Our target is a PqqD family protein from Alphaproteobacteria. Its site spans a set of strands with exposed hydrophobic side chains and a neighbouring helical face bordered by charges.

Here is the target: MIFPPETVFTRSPDPLTTEIDGDVVMMDLASSAYFNLDSIGAAIWARLETPTRFEDLCGELHARYDAPLDIIRRDVAALLADMLTHGLVRKEAT

And here is our starting minibinder, 66 residues long: MPSEEEIEKYLELLGLLKEKNPKSLREYFRGYSGRFYDDDDDPFPPYIYRVSKEDFEEIVKEVLNQ

Modelled complex:
């Protein structure tokens, strides 16, 4: 699952979050579900404090992590789709 | 929607976890998440692990008993 490159994501302000040893632990108020993001997911979460284009997010991660861009796009899209499903991020109109 | 009591309990448990500052917290979540997918060939695996309230409480107990 891949988003159009120009799709803009922003993290939801609703979850209660904290950082523990580089991970992010979250409670989603709407569903009372609890989440752990590993260090790479935490970096994505931090970046999405500001509205960010999917292509820019993937490009920044590609510059930072030693992985092929097509793998980054696939994995970031999968994470964002999960987060959309749980209301942790939102898409903005482009 | 969580009650005020649920939020207060979450913040209390979170405070205990933060004070303990456990390493590999994600592995505790992984064990409870029901998400068993792990692609060893993926050099870039951002993971999110979702657990129930009851499982989160159990994770905290396990971490604090280490």

Every structure and binding effect here is a prediction and may be mistaken. Each mutant builds on the baseline, the best design so far, and its edits carry forward only if it does better.

## Mutant 1: Y10M and Y47G

We compare Y10M plus Y47G with the baseline, and the computed effect on binding is flat. Methionine still touches target M27 and Y34 but loses tyrosine's hydrogen bonds to the backbone of target L16 and M27. Glycine keeps the backbone bonds to target D38, which need no side chain.

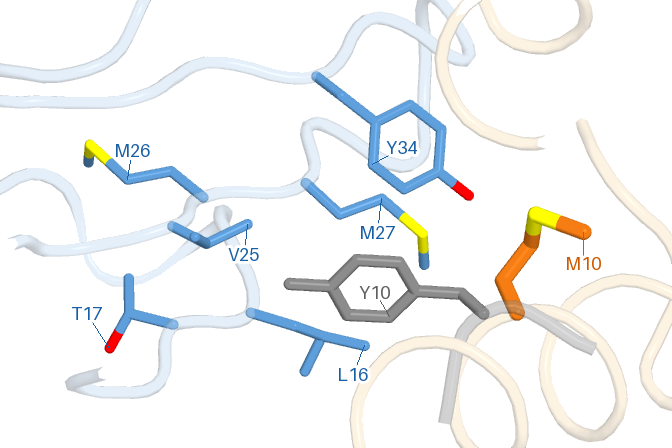
Y10M near target L16, M27 and Y34, with the old side chain gray, the new one orange and target residues blue. Dashes in these pictures mark polar contacts in a single prediction; the text goes by what most predictions agree on, which may be fewer bonds.

## Mutant 2: Y10I

The predicted affinity conferred by Y10I exceeds the baseline's. Isoleucine also gives up those hydrogen bonds but rests against target L16 and M27, suggesting that a compact hydrophobic fit matters more here. Elsewhere, salt bridges appear to target D23 and R74. We carry Y10I forward.

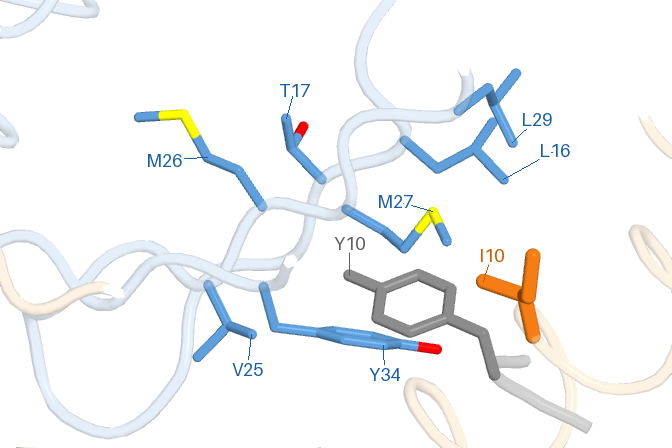
Y10I beside target L16, M27 and Y34.

## Mutant 3: Y47S and V51M

If we make Y47S and V51M, the baseline is expected to remain the far better binder. Both positions keep their backbone bonds, but methionine loses valine's packing against target Y34. Valine may suit this strand better, though we cannot separate the edits.

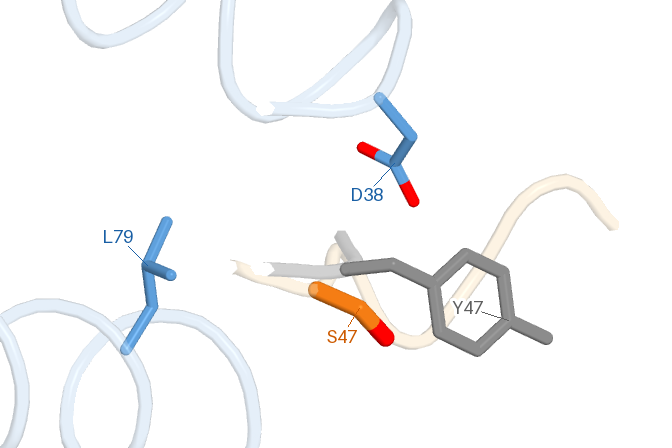
Y47S near target D38 and L79.

## Mutant 4: L14M and F44E

We set L14M with F44E against the baseline, and its modelled binding is inferior. Methionine preserves leucine's contacts. Binder F44, in a loop, nestles among target I40, L61, Y65, I72 and V76, whereas glutamate finds no lasting contact. Charge probably suits that hydrophobic pocket poorly, although L14M could contribute.

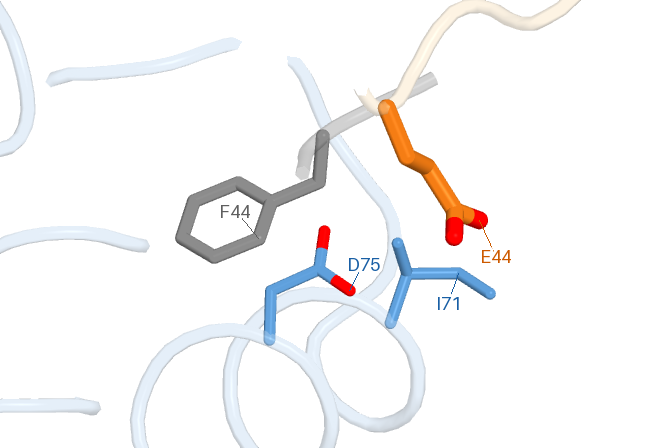
F44E near target I71 and D75, with the old binder overlaid on the new pose.

## Mutant 5: N21H and D42P

The N21H and D42P mutant performs far worse than the baseline in predicted binding. These loop edits remove binder N21's hydrogen bond to the backbone of target D21 and binder D42's salt bridge to target R74. Either loss, or proline's rigidity, could be responsible.

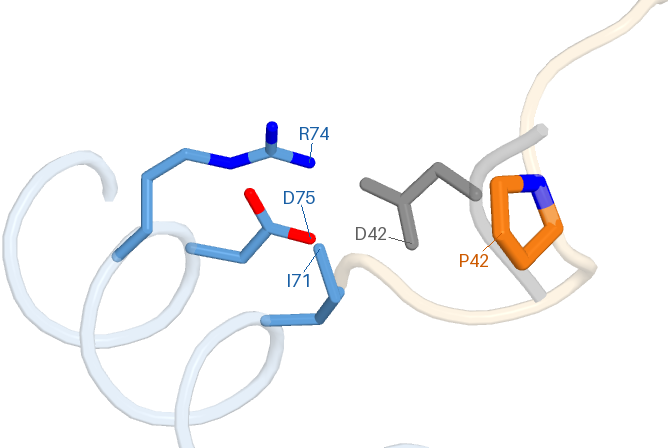
D42P beside target I71, R74 and D75.

## Mutant 6: P2A and K53P

For P2A with K53P, the computed comparison with the baseline is positive for binding. Alanine still touches target L29. Proline, in the binder's third helix, packs against target S32, replacing lysine's backbone bond there and its contact with target Y34. It may steady the helix, but neither edit is tested alone. We carry both forward.

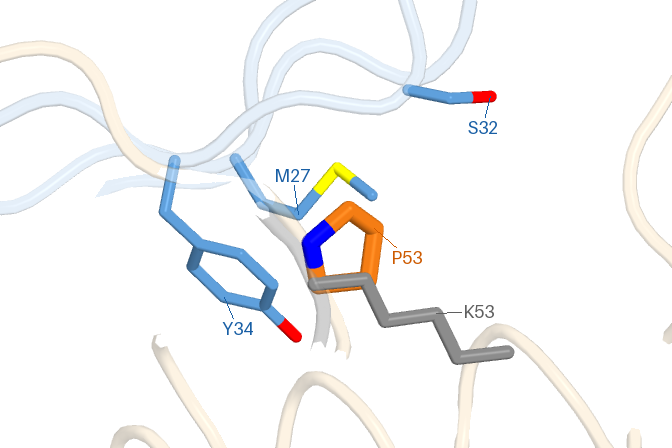
K53P near target M27, S32 and Y34.

## Mutant 7: I10F

With I10F, predicted affinity trails the baseline's by a wide margin. The ring adds contacts with target V25 and M26, yet binder L11 and L14 both lose target L16. Its bulk may shift the binder's first helix, so extra contacts need not mean a better fit.

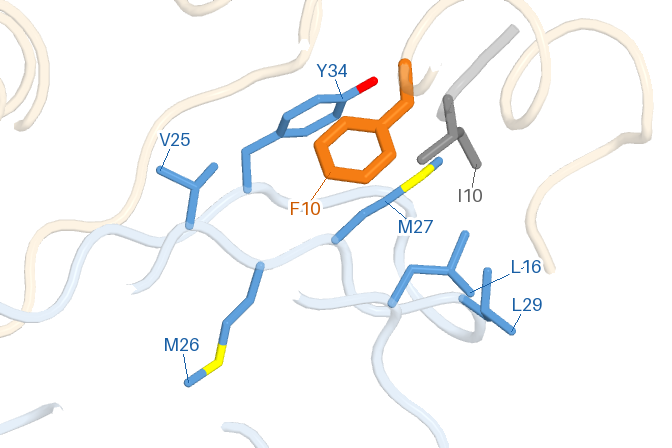
I10F among target L16, V25, M26, M27 and Y34.

## Mutant 8: Y49R

If Y49R goes ahead, we expect the baseline to be much the better binder. Binder Y49 pairs its strand backbone with target N36, and the mutant cannot be placed reliably on the target. Arginine could make the same bond, so that contact does not explain the drop.

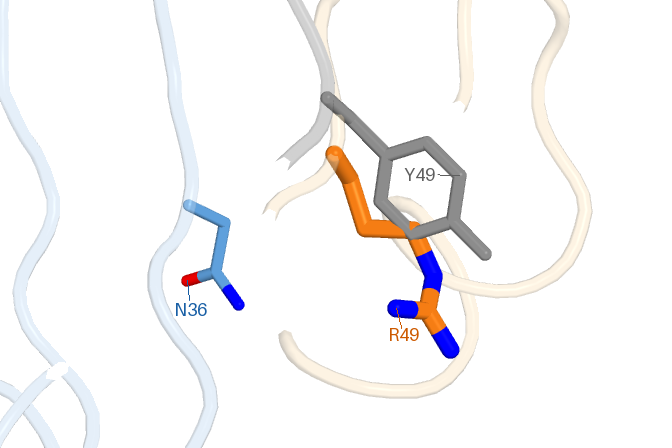
Y49R beside target N36.

## Mutant 9: R26K

Set against the baseline, R26K shows far inferior predicted binding. The arginine, in the binder's second helix, forms a salt bridge with target D23. Lysine keeps the charge, yet the binder's placement becomes uncertain. Perhaps arginine's broader hydrogen-bonding group matters.

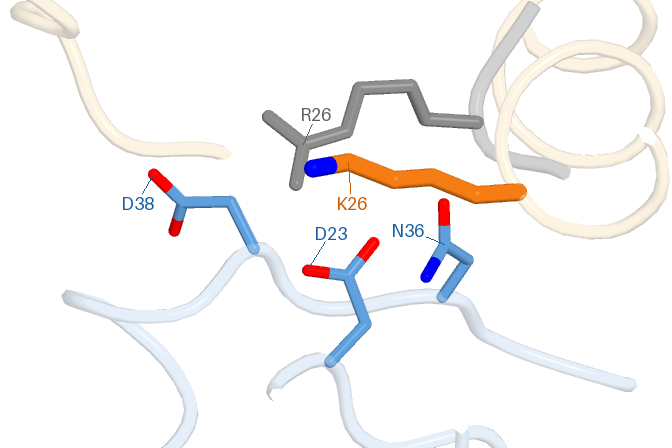
R26K overlaid on the earlier design's pose, near target D23, N36 and D38.

## Mutant 10: I10F and Y37T

I10F with Y37T fares much worse than the baseline in modelled binding. Threonine loses the binder loop's glancing contact with target D82, and binder L11 and L14 again let go of target L16. I10F alone does similar damage, so Y37T's share is unclear.

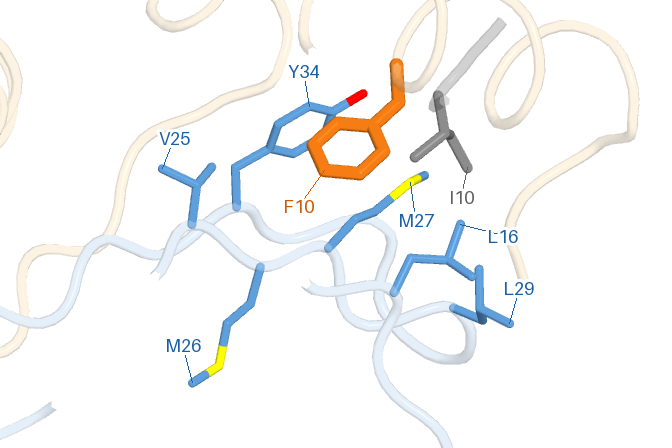
I10F near target L16, M26, M27 and Y34.

## Mutant 11: K23Y

Computed against the baseline, K23Y is strongly negative for binding. This loop lysine only grazes target D21, and tyrosine finds no stable partner. Binder F29 loses target V25 and binder F44 loses target D75, but these changes hardly explain so large a drop.

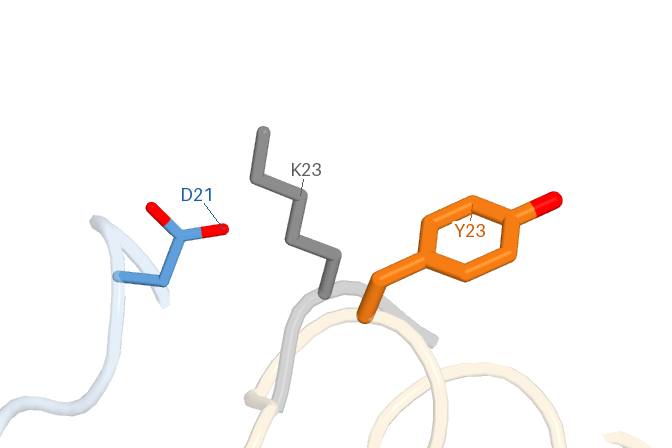
K23Y beside target D21.

## Mutant 12: L14K

The affinity predicted for L14K falls far below the baseline's. Leucine, on the binder's first helix, lies against target L16, T18, V25 and Y34. With lysine, no dependable arrangement emerges, plausibly because burying a charge in this patch is costly.

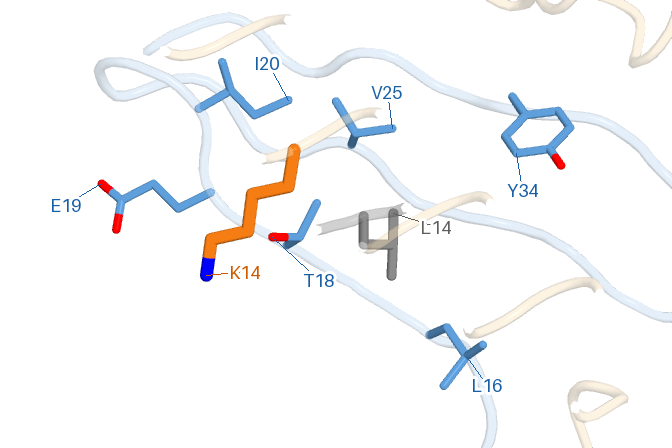
L14K among target L16, T18, V25 and Y34.

## Mutant 13: E6M and Y47S

If we introduce E6M and Y47S, the baseline is predicted to bind far better. Binder E6 has no regular partner, while binder Y47 bonds to and leans on target D38. The mutant's position is unresolved. Y47S has now appeared in two unfavorable pairs, which is suggestive without isolating it.

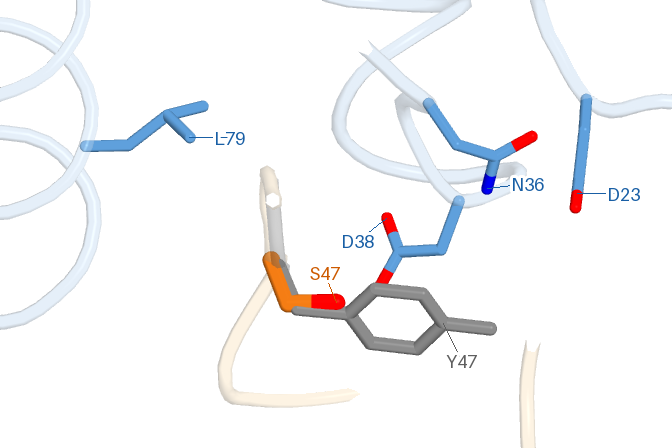
Y47S near target N36, D38 and L79.

## Mutant 14: F44R

We hold F44R up against the baseline and find its computed binding inferior. Like glutamate, arginine fails to settle into the pocket around target I40, L61 and Y65. With both charges losing these contacts, the pocket appears to want a hydrophobic occupant.

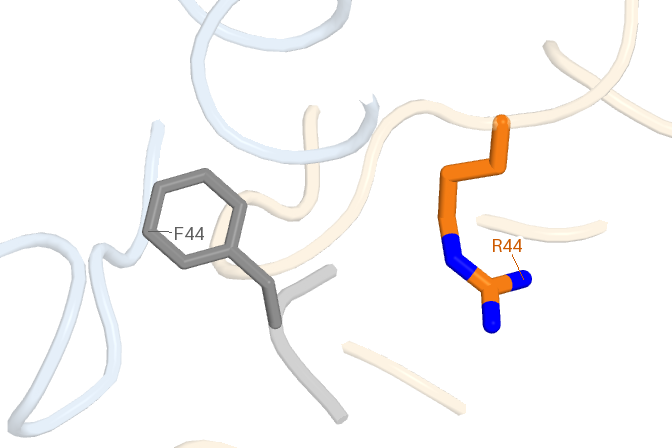
F44R with the old binder overlaid on the new pose and no target residue near enough to draw.

## Mutant 15: F36L and Y49R

Together, F36L and Y49R are predicted to bind far worse than the baseline. Binder F36 has no persistent target contact, binder Y49 pairs with target N36, and the mutant yields no trustworthy complex. Y49R alone behaves likewise and may suffice to explain this.

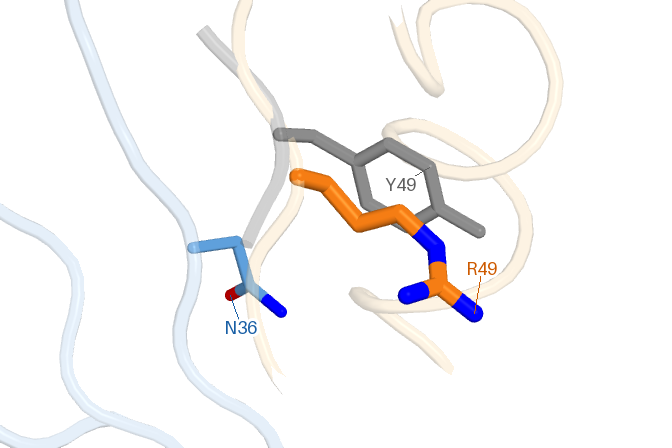
Y49R next to target N36.

## Mutant 16: I10F and R50I

Comparing I10F plus R50I with the baseline gives a sharply negative prediction for binding. On the binder's strand, isoleucine keeps target F35 and trades target A33 for H86. Binder L11 and L14 lose target L16 once more, pointing toward I10F and leaving R50I's effect open.

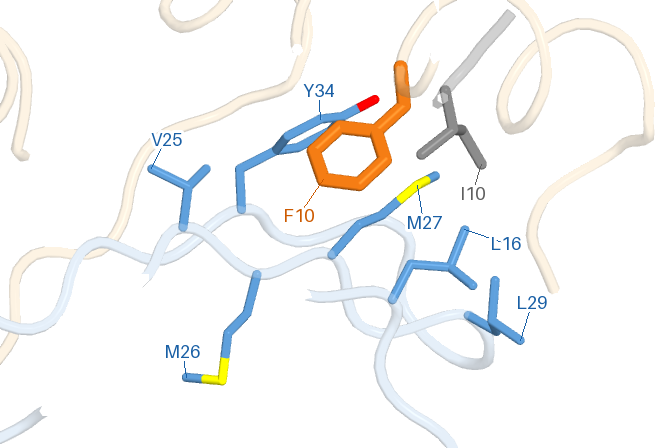
I10F beside target L16, M26, M27 and Y34.

## Mutant 17: F56M

The modelled affinity of F56M lags far behind the baseline's. Phenylalanine, in the binder's third helix, spans target V25 and Y34, while methionine reaches only the latter. Binder I10 and L14 also lose target L16, so the ring may brace the surrounding hydrophobic cluster.

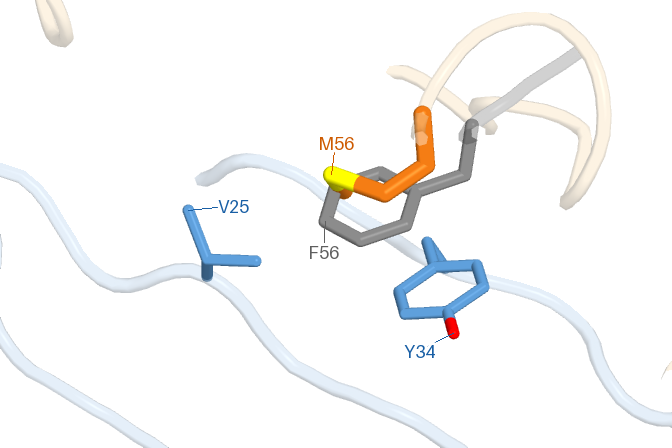
F56M beside target V25 and Y34.

## Mutant 18: I10M

If I10M goes ahead, the baseline is expected to be the better binder by far. Methionine keeps target M27 and Y34 but exchanges target L16 for S32. A flexible chain seems to fit here less well than short, branched isoleucine.

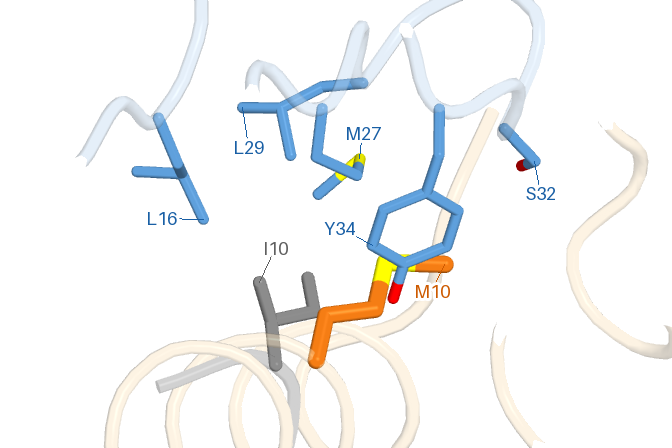
I10M among target L16, M27, S32 and Y34.

## Mutant 19: R50Q

We set R50Q against the baseline, and its predicted binding is practically indistinguishable. Glutamine lies against target A33 and F35 just as arginine does, suggesting that the charge is dispensable. The baseline stays.

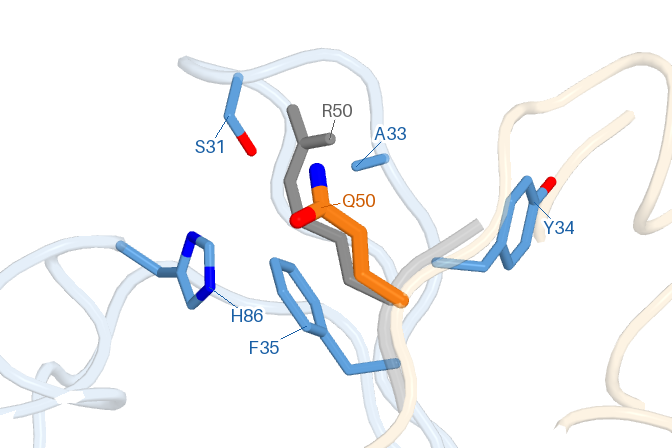
R50Q near target A33, F35 and H86.

## What this target wants

Our best design is mutant 6, carrying P2A, Y10I and K53P, and it is predicted to bind far better than the start.

Here is its sequence: MASEEEIEKILELLGLLKEKNPKSLREYFRGYSGRFYDDDDDPFPPYIYRVSPEDFEEIVKEVLNQ

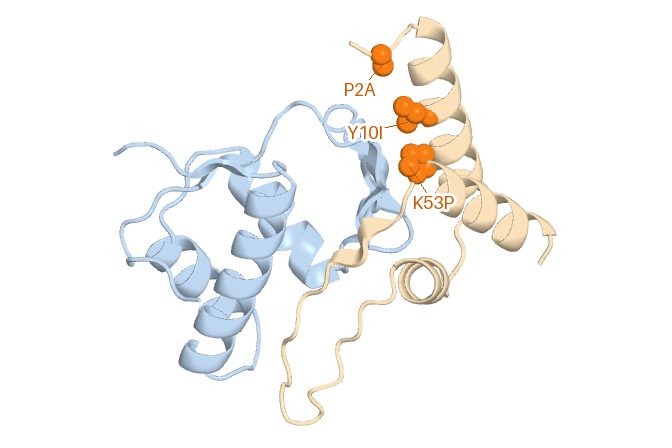
The final complex, with the target pale blue, the binder pale orange and the side chains changed by P2A, Y10I and K53P as orange spheres.

The predictions favor hydrophobic cover in two places. Over the target's strands, they favor branched isoleucine at binder position 10, leucine at 14 and phenylalanine at 56. In the target's helical pocket, they favor binder F44 over a charged residue. Between these, binder Y47, Y49 and V51 pair backbones with target D38, N36 and Y34.

Around the edges, they favor keeping binder R26 opposite target D23 and, less certainly, the polar contacts of binder N21 and D42. Binder A2 and P53 are favored as a pair, while position 50 accepts glutamine.

On the binder, the predictions advise against aromatic or flexible side chains at 10, charge at 14 or 44, and methionine at 56. They also disfavor R26K, Y49R and K23Y, so we should be cautious even with edits whose contacts make them look harmless.